# Fitting a helical minibinder to a LytTR domain

The chemical problem at this site is that greasy and charged groups sit side by side. The target, a LytTR family DNA-binding domain-containing protein from Paenibacillus, presents phenylalanine, leucine and methionine side chains among lysines, an arginine and exposed loop backbone. A binder has to cover the nonpolar surface without stranding the polar groups around it.

All structures here are computed, and each verdict reflects a predicted interface score rather than a measured affinity.

Target sequence: MSISIKGNILIVKRKDKIVFVPIERIYFIERQNQKTYIHQENEVTDSRLLLKELFVILPPNFKRLHKSFIVNFKRIQELVPVNDHIFEARYKGGKVALVSKKLCMDMIEGFEQMENGKEEHSN

Starting binder: DIEYLFEIRMLENLIFRTLEEKKAKSSDPAAIDKRRAEAGKLIKKFDKELESGEKTAREVILDLSDLMFDIEDN

Predicted structure:
């Protein structure tokens, strides 16, 4: 039921144990069939928490770009089109999340505009 | 924070742009105009909730994302 952040550690309290998840190791978070899966560098932690409960306490590099995923934008290696509406967000170790093309492209373009406003010509 | 404000503005603009795209393809553009007016009311409500401190920027971003998912699905 409860979840919290202490420093850069996500604390996930379950019925059977307390799991400590370093935020920088999270690739993405997935909701599937009433369970939430926190996909990490070398393990997966499951929980009954909702994506909205996790999203509001996570740092800003975590983006809600699909109904079923929260993605860590700092760890994405590739964005690969699947169809007109969806990218695969590919992570190290072959782990994959889904992101909306519209939301993802607008986020990327918006960040580019911020960068250009600060430093137009950089190499 | 300033990065949150840019994200909020981008989501708001995306919502309206997506509705305009749907209107261009719609057999019932008046229905899309009604949806646009409804979205505008929600966005004004979210802006007020952010300004008053009733909601955090992350909560407003979540609400805008949910609105965008609803628009994409319909």
């Amino acid at each position: 039921m409860s979840i919290s952040i202490k420093g850069n550690i996500l604390i996930v309290k379950r019925k059977d144990k307390i799991v400590f998840v370093p935020i920088e190791r999270i690739y993405f978070i997935e909701r599937q069939n009433q369970k939430t899966y926190i996909h990490q560098e070398n393990e997966v932690t499951d929980s009954r928490l909702l994506l909205k409960e996790l999203f509001v306490i996570l740092p800003p590099n975590f983006k809600r770009l699909h109904k079923s995923f929260i993605v860590n934008f700092k760890r994405i290696q590739e964005l690969v089109p699947v169809n007109d509406h969806i990218f695969e967000a590919r992570y190290k170790g072959g782990k994959v999340a889904l992101v909306s093309k519209k939301l993802c492209m607008d986020m990327i373009e918006g960040f580019e505009q911020m960068e250009n406003g600060k430093e137009e010509h950089s190499n | 924070d300033i990065e949150y404000l840019f994200e909020i503005r981008m989501l708001e603009n995306l919502i309206f742009r997506t509705l305009e795209e749907k209107k261009a393809k719609s057999s019932d553009p008046a229905a899309i105009d009604k949806r646009r007016a409804e979205a505008g009311k929600l966005i004004k409500k979210f802006d007020k909730e952010l300004e008053s401190g009733e909601k955090t920027a992350r909560e407003v971003i979540l609400d805008l994302s949910d609105l965008m998912f609803d628009i994409e699905d319909n």

The 74-residue binder meets the target with two helices. Helix 1 runs past target Pro60, Lys63 and the helical stretch from Lys102 to Met114. Helix 3 lies across target Phe55 and the loop from Arg64 to Lys67. Each step edits the running best and is compared with it.

## Helix 1 and the loop beyond target Phe55

Step 1 pairs E7I with R58Q and is inferior to the start by the score. In helix 1, Ile7 still touches target Met107 but cannot make the salt bridge Glu7 had with target Lys63. In helix 3, Arg58 hydrogen-bonds to the target backbone at Phe55, Leu58, Pro59 and Phe62, whereas the shorter Gln58 reaches only Val56. Either loss could be responsible.

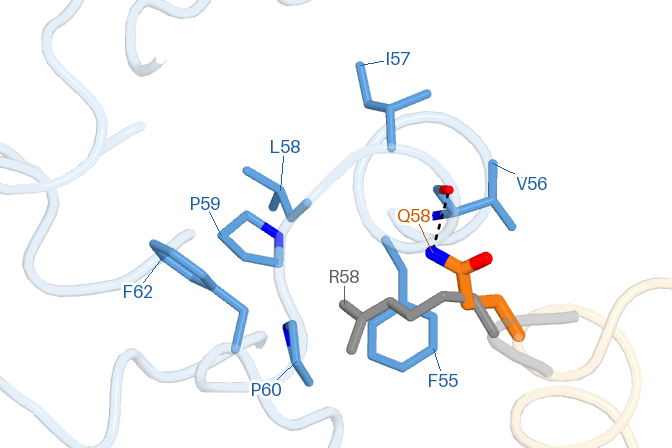
R58Q beside target Phe55, Val56, Leu58 and Phe62, with the old side chain gray, the new one orange and target residues blue. In every panel, a dashed line is a polar contact in that particular model; a bond that most other predictions lack is treated as absent in the text.

Step 2, F6M with D66N, gives a predicted gain and becomes the running best. Met6 rests on target Met114 much as Phe6 did, while Asn66 gives up the aspartate's salt bridge and only grazes target Arg64. Elsewhere, binder Glu3, Thr18 and Leu62 pick up contacts with target Met114, Lys102 and Arg64, respectively. A small resettling of the interface may be the benefit, but neither edit can be credited alone.

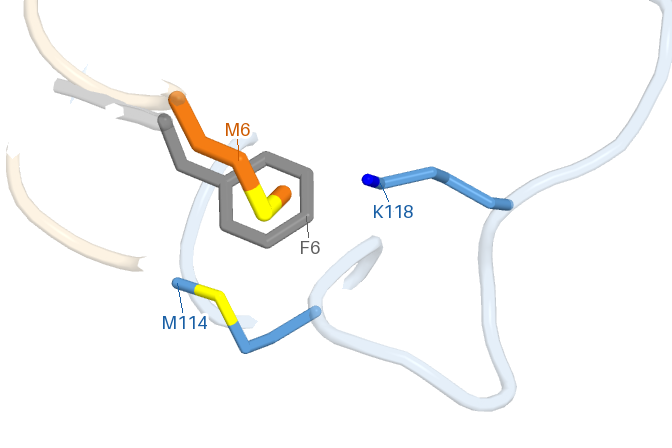
F6M near target Met114 and Lys118.

In step 3, E21S has a negative predicted effect. Glu21, on helix 1, forms a salt bridge with target Lys102. Serine is short and uncharged and finds no lasting partner, and binder Thr18 comes off the same lysine. The ion pair probably helps secure this part of the helix.

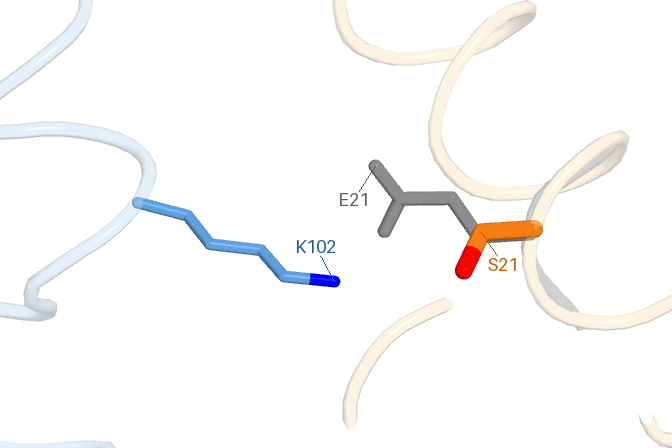
E21S opposite target Lys102.

Step 4 combines R58N and L62E, with no appreciable change by the score, so the running best stays. Asn58 touches target Val56 and keeps a backbone hydrogen bond to Leu58, but loses those to Phe55 and Phe62. Glu62 lies against target Lys52 and Phe55, as the leucine did, and adds a salt bridge to Arg64. That new pair may offset what is lost at position 58.

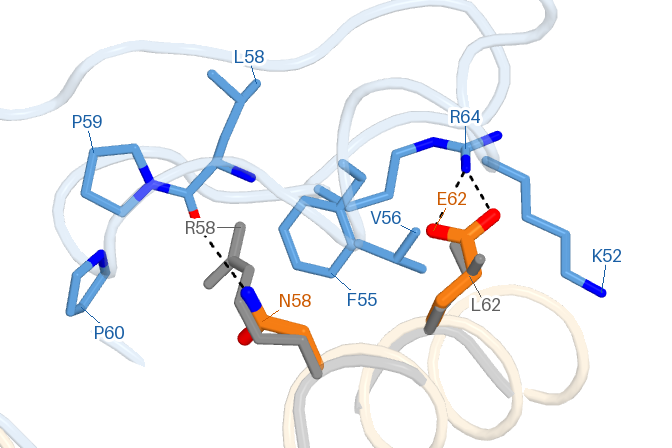
R58N and L62E among target Lys52, Phe55, Val56, Leu58 and Arg64.

With M10F and E21K in step 5, the binder is far less likely to bind, by the model. No reliable pose emerges, so only the old contacts can guide us. Met10 lies close against target Asp106, Glu109 and Gly110, where a rigid ring might not fit. Lys21 would put a positive charge opposite target Lys102, turning attraction into repulsion. Either or both could upset the complex.

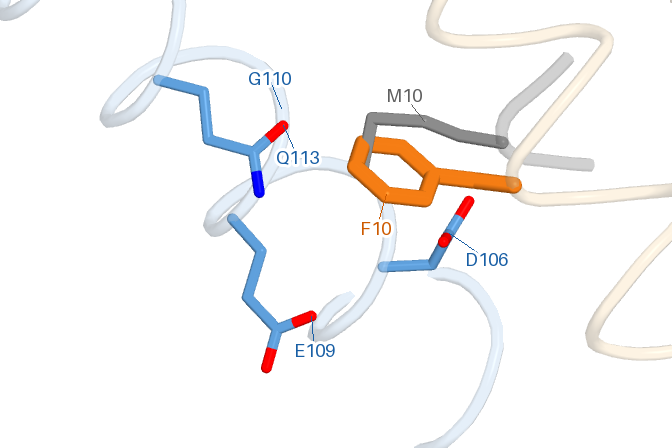
M10F with target Asp106, Glu109, Gly110 and Gln113.

Step 6 makes E7Q alone, and the result is a predicted loss. Glutamine has nearly the shape of glutamate, yet it only brushes target Lys63, and both the salt bridge and the contact with Met107 disappear. This suggests that the charge holds the side chain in place, consistent with the isoleucine in step 1.

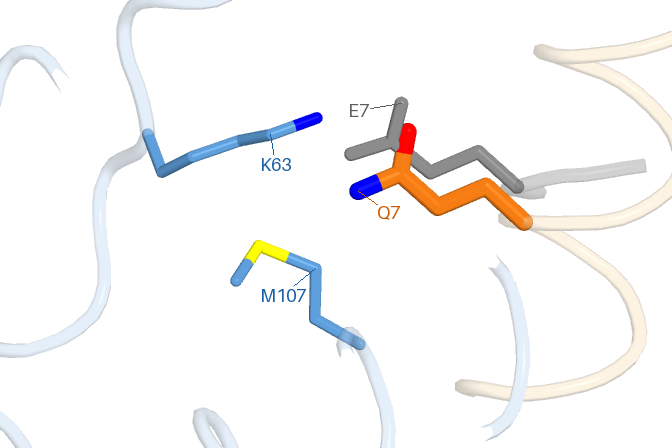
E7Q near target Lys63 and Met107.

## Helix 3, from target Phe55 to Ser100

Step 7, E72Q, is markedly inferior by the score. Both Glu72 and Gln72 hydrogen-bond to target Ser100, so the contacts do not explain the drop. A carboxylate may be a better acceptor, or may suit the positive surroundings near target Lys102, but that is conjecture.

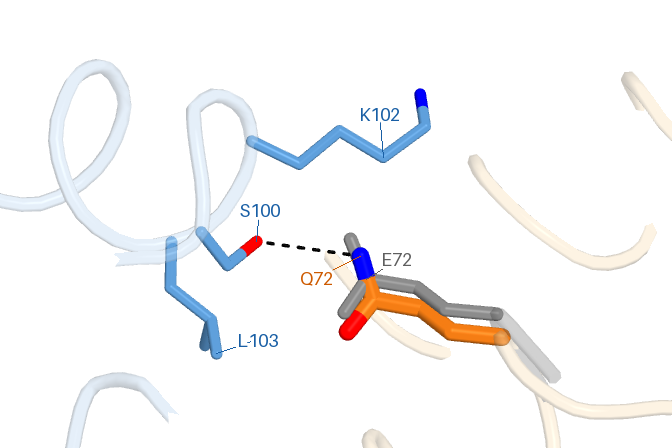
E72Q beside target Ser100, Lys102 and Leu103.

For I61M and L62A in step 8, the predicted effect is negative. Met61 keeps the isoleucine's contact with target Phe55. Ala62 still touches target Lys52 and Phe55 but no longer reaches Arg64. Helix 1 contacts shuffle, and a new salt bridge from binder Asp63 to target Lys52 does not rescue the design. Underfilling the space at position 62 is a plausible cause, though the methionine may contribute.

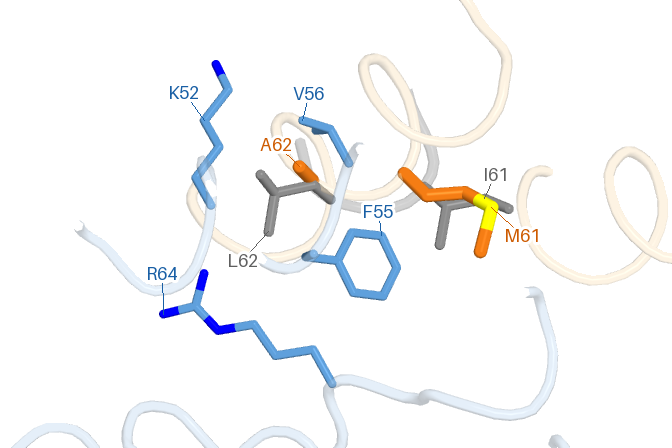
L62A and I61M with target Lys52, Phe55, Val56 and Arg64.

Step 9 introduces R58F and I61Y, for a large predicted loss. The model cannot place this binder with confidence. Arg58 and Ile61 both lie against target Phe55, so two rings may crowd the spot, and phenylalanine has no side-chain donor to replace the arginine's hydrogen bonds to the target backbone.

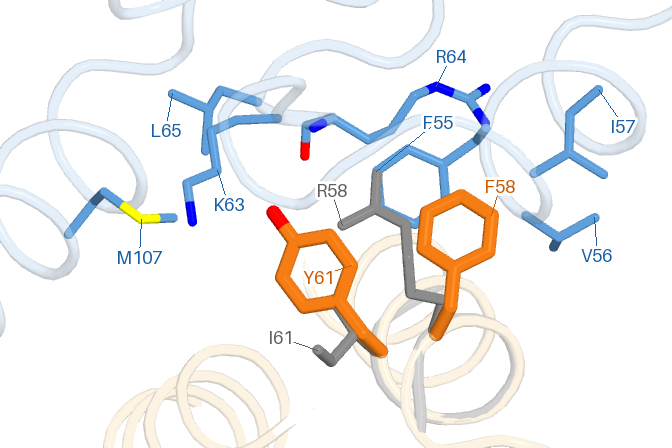
R58F and I61Y, laid onto the earlier design's pose, near target Phe55, Val56, Lys63 and Arg64.

Step 10 takes E72Q together with M6I, and the design is less likely to bind, by the model. Gln72 again keeps its hydrogen bond to target Ser100. Ile6 stays on target Met114, although binder Glu3 leaves it. The drop is smaller than with E72Q alone, for no evident structural reason, but both results favor glutamate at position 72.

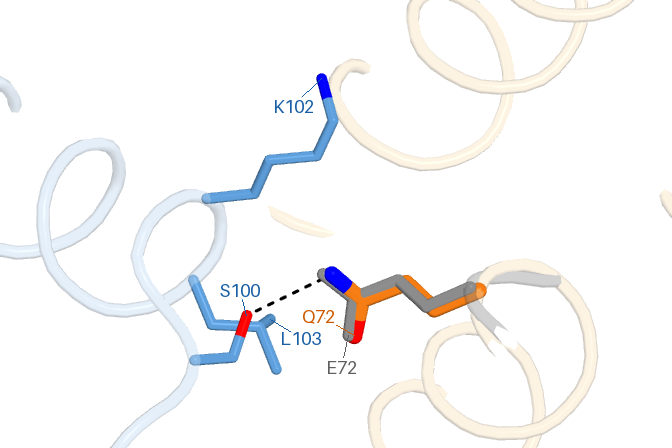
E72Q next to target Ser100, Lys102 and Leu103.

D73E, in step 11, is about level by the score and is not kept. Glu73 preserves the aspartate's salt bridge to target Lys67, and its longer chain also leans against that lysine. With flexible partners at the end of helix 3, either acid seems to serve.

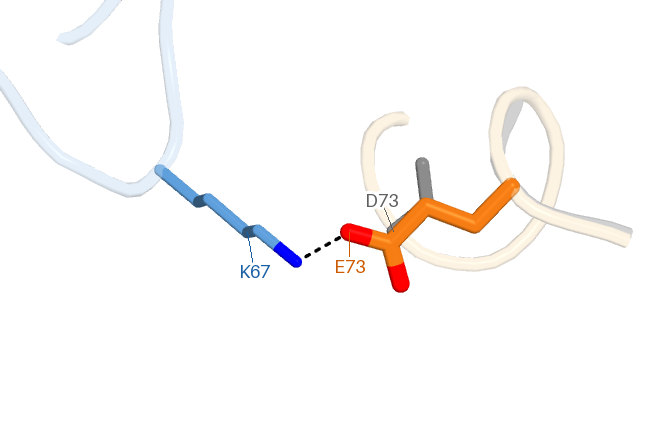
D73E facing target Lys67.

Step 12 is L62W, which is superior by the score and becomes the running best. Trp62 retains the leucine's contacts with target Lys52, Phe55 and Arg64 and extends to Leu51. Binder Ser65 also gains a hydrogen bond to target Arg64, while a few more distant contacts come and go. The broad indole probably covers this patch more fully, including the aliphatic stems of the lysine and arginine. Reach also fits the earlier variants, since glutamate gets to Arg64 and alanine falls short.

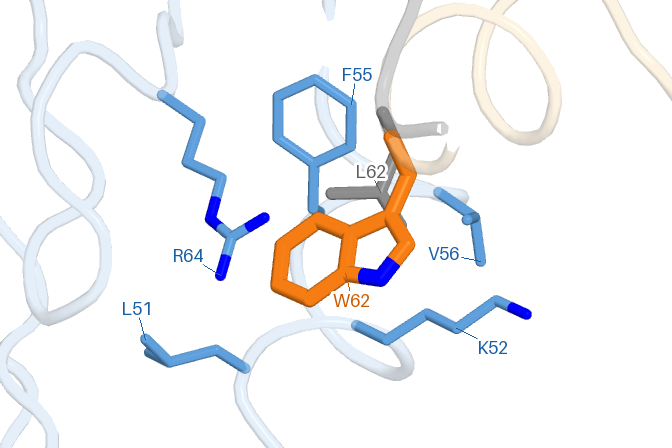
L62W among target Leu51, Lys52, Phe55, Val56 and Arg64.

In step 13, E59L and M68R bring a predicted loss. Leu59 touches target Val56 just as the glutamate did. Met68 only skims target Lys102 and Leu103; Arg68 instead hydrogen-bonds to Ser100, and binder Phe69 loses its contact with target Leu103. A positive charge near Lys102 and poorer coverage of Leu103 may outweigh the new bond, though the edits are not separated.

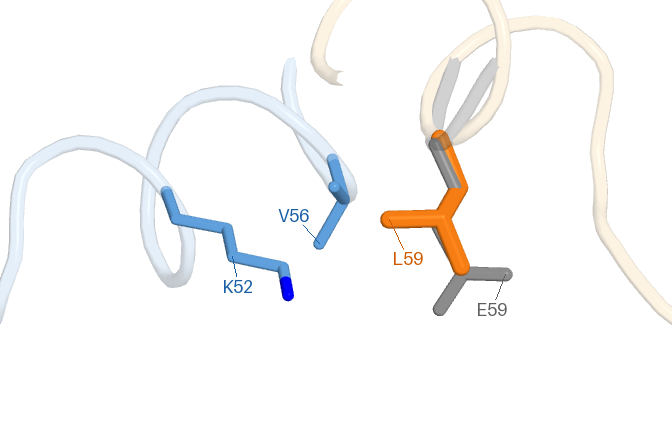
E59L near target Lys52 and Val56.

## Helix 1 along target Pro60 and Asp106

Step 14, Y4D with M10G, has a positive predicted effect, and both edits enter the running best. Asp4 remains against target Pro60, now joined by binder Asp1. Gly10 gives up the methionine's packing on target Asp106 and Met107, leaving only a faint contact with Asp106. Binder Met68 gains contact with target Lys102, while binder Arg58 loses a backbone bond to target Pro59.

The contacts offer no clear explanation, and glycine usually destabilizes a helix. Less bulk may let helix 1 settle more comfortably, which would fit the result with phenylalanine at position 10. An aspartate near the helix's N-terminus also suits its dipole, so the credit cannot be assigned.

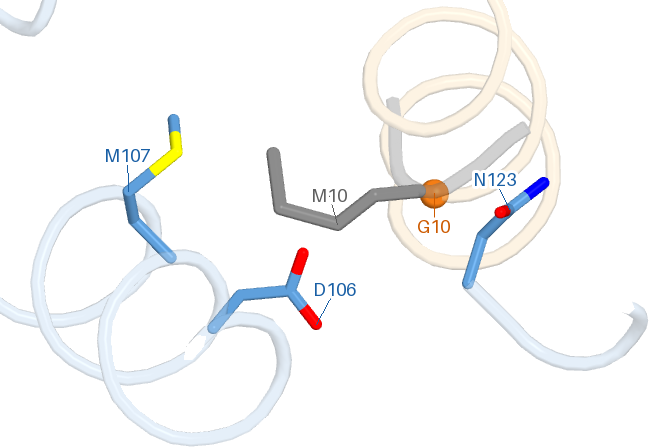
M10G opposite target Asp106, Met107 and Asn123.

Step 15 makes D1N and R9K, with an essentially neutral predicted effect, and neither is retained. At the binder's N-terminus, Asn1 touches target Pro60 as Asp1 did, a contact that should need no charge. Neither arginine nor lysine at position 9 engages the target steadily.

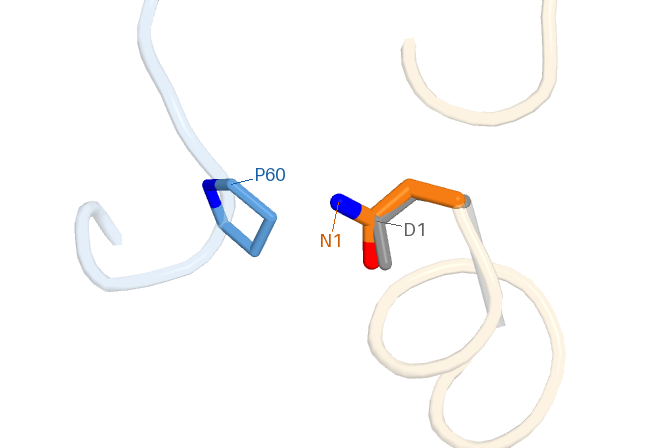
D1N beside target Pro60.

After L5F and L14F in step 16, the binder is about as likely to bind, by the model, and the running best stands. Position 5 has no persistent target contact with either residue. Phe14 meets the same target residues as Leu14, namely Lys102, Leu103 and Asp106, but binder Thr18 and Met68 lose Lys102, and binder Phe69 loses Leu103. The ring may simply take over surface that its neighbors were covering.

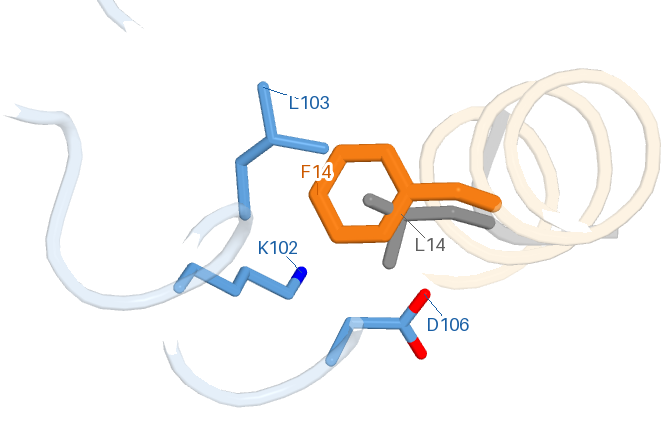
L14F against target Lys102, Leu103 and Asp106.

## The charged rim and the target's loop backbone

Step 17 joins S65R to D73S, and the predicted effect is strongly negative. Ser65 hydrogen-bonds to target Arg64; Arg65 bonds to that residue's backbone and lies against it, bringing like charges together. Ser73 loses the salt bridge to target Lys67, and binder Leu14 comes off target Leu103. Both edits make helix 3 more positive opposite a basic loop, a likely source of the penalty.

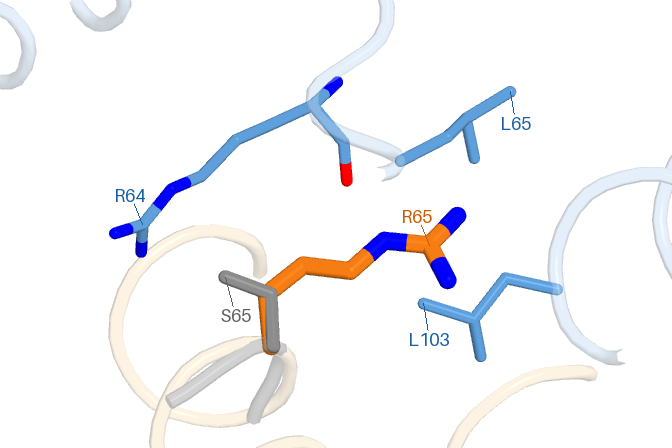
S65R near target Arg64, Leu65 and Leu103.

M6F and R17I, in step 18, produce no clear predicted gain or loss and are not carried forward. Phe6 keeps the methionine's contact with target Met114 but loses Asn123. Ile17 drops the arginine's salt bridge to target Asp106 and makes no steady contact in its place. Unless the edits cancel, that bridge is dispensable and position 6 tolerates either hydrophobic residue.

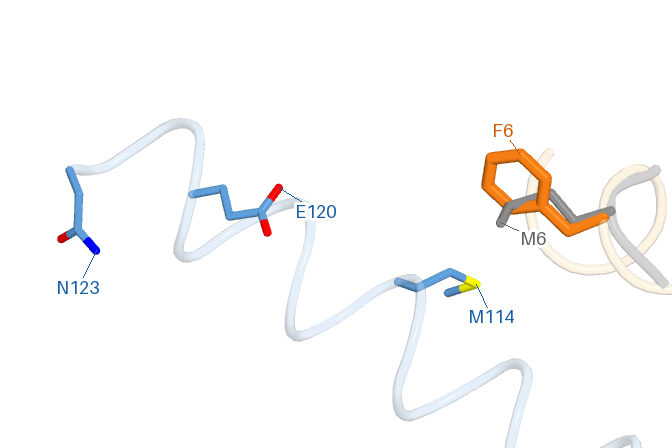
M6F with target Met114, Glu120 and Asn123.

Step 19 makes R58F alone, and it is far inferior by the score. Phe58 rests on target Val56 and Pro60, but the hydrogen bonds to the backbone of Phe55, Leu58 and Phe62 vanish. Binder Asp1, Glu3 and Asp4 all lose contact with target Pro60 as well. Arginine probably caps the carbonyls exposed where the target helix ends. Glutamine and asparagine retain a little of that bonding, whereas the ring offers none and seems to displace the start of helix 1.

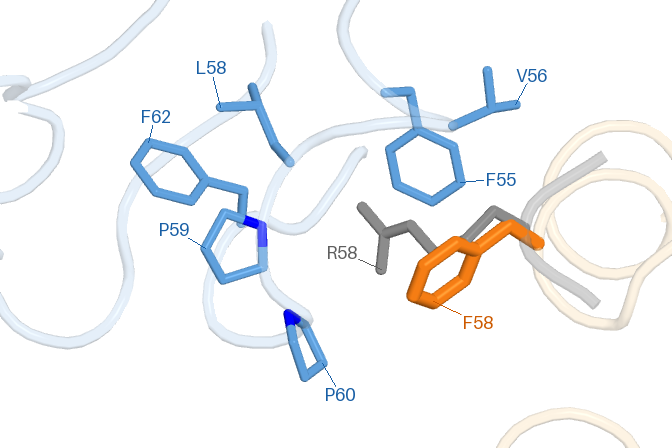
R58F among target Phe55, Val56, Leu58, Pro60 and Phe62.

## The assembled interface

The overall best is the design from step 14, carrying Y4D, F6M, M10G, L62W and D66N. It is far superior to the start by the score, and its interface is predicted with confidence.

Final binder: DIEDLMEIRGLENLIFRTLEEKKAKSSDPAAIDKRRAEAGKLIKKFDKELESGEKTAREVIWDLSNLMFDIEDN

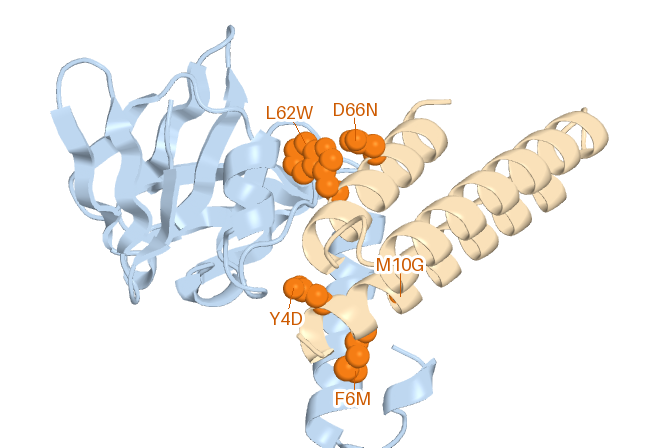
The whole final complex, with the target pale blue, the binder pale orange and side chains that differ from the start as orange spheres.

## What this target wants

On helix 3, the predictions favor Arg58 donating hydrogen bonds to the target backbone from Phe55 to Phe62, and a large aromatic, Trp62, over target Leu51, Lys52, Phe55 and Arg64. Binder Ile61 adds to the cover on Phe55, and Ser65 and Asn66 hydrogen-bond to target Arg64. Binder Phe69 spans target Arg64 to Lys67 and Leu103, although it is never edited.

Around that core, the model prefers acids: Glu7 for target Lys63, Glu21 for Lys102 and Glu72 at Ser100, with either aspartate or glutamate at position 73 for Lys67. Helix 1 appears to accept more than one hydrophobic side chain at positions 6 and 14, and perhaps prefers little bulk at 10.

The predictions argue against phenylalanine at binder position 58 and against neutralizing Glu7, Glu21 or Glu72. On the weaker evidence of paired edits, they also discourage alanine at 62 and new positive charges at 21, 65 or 68, where the target already presents its own.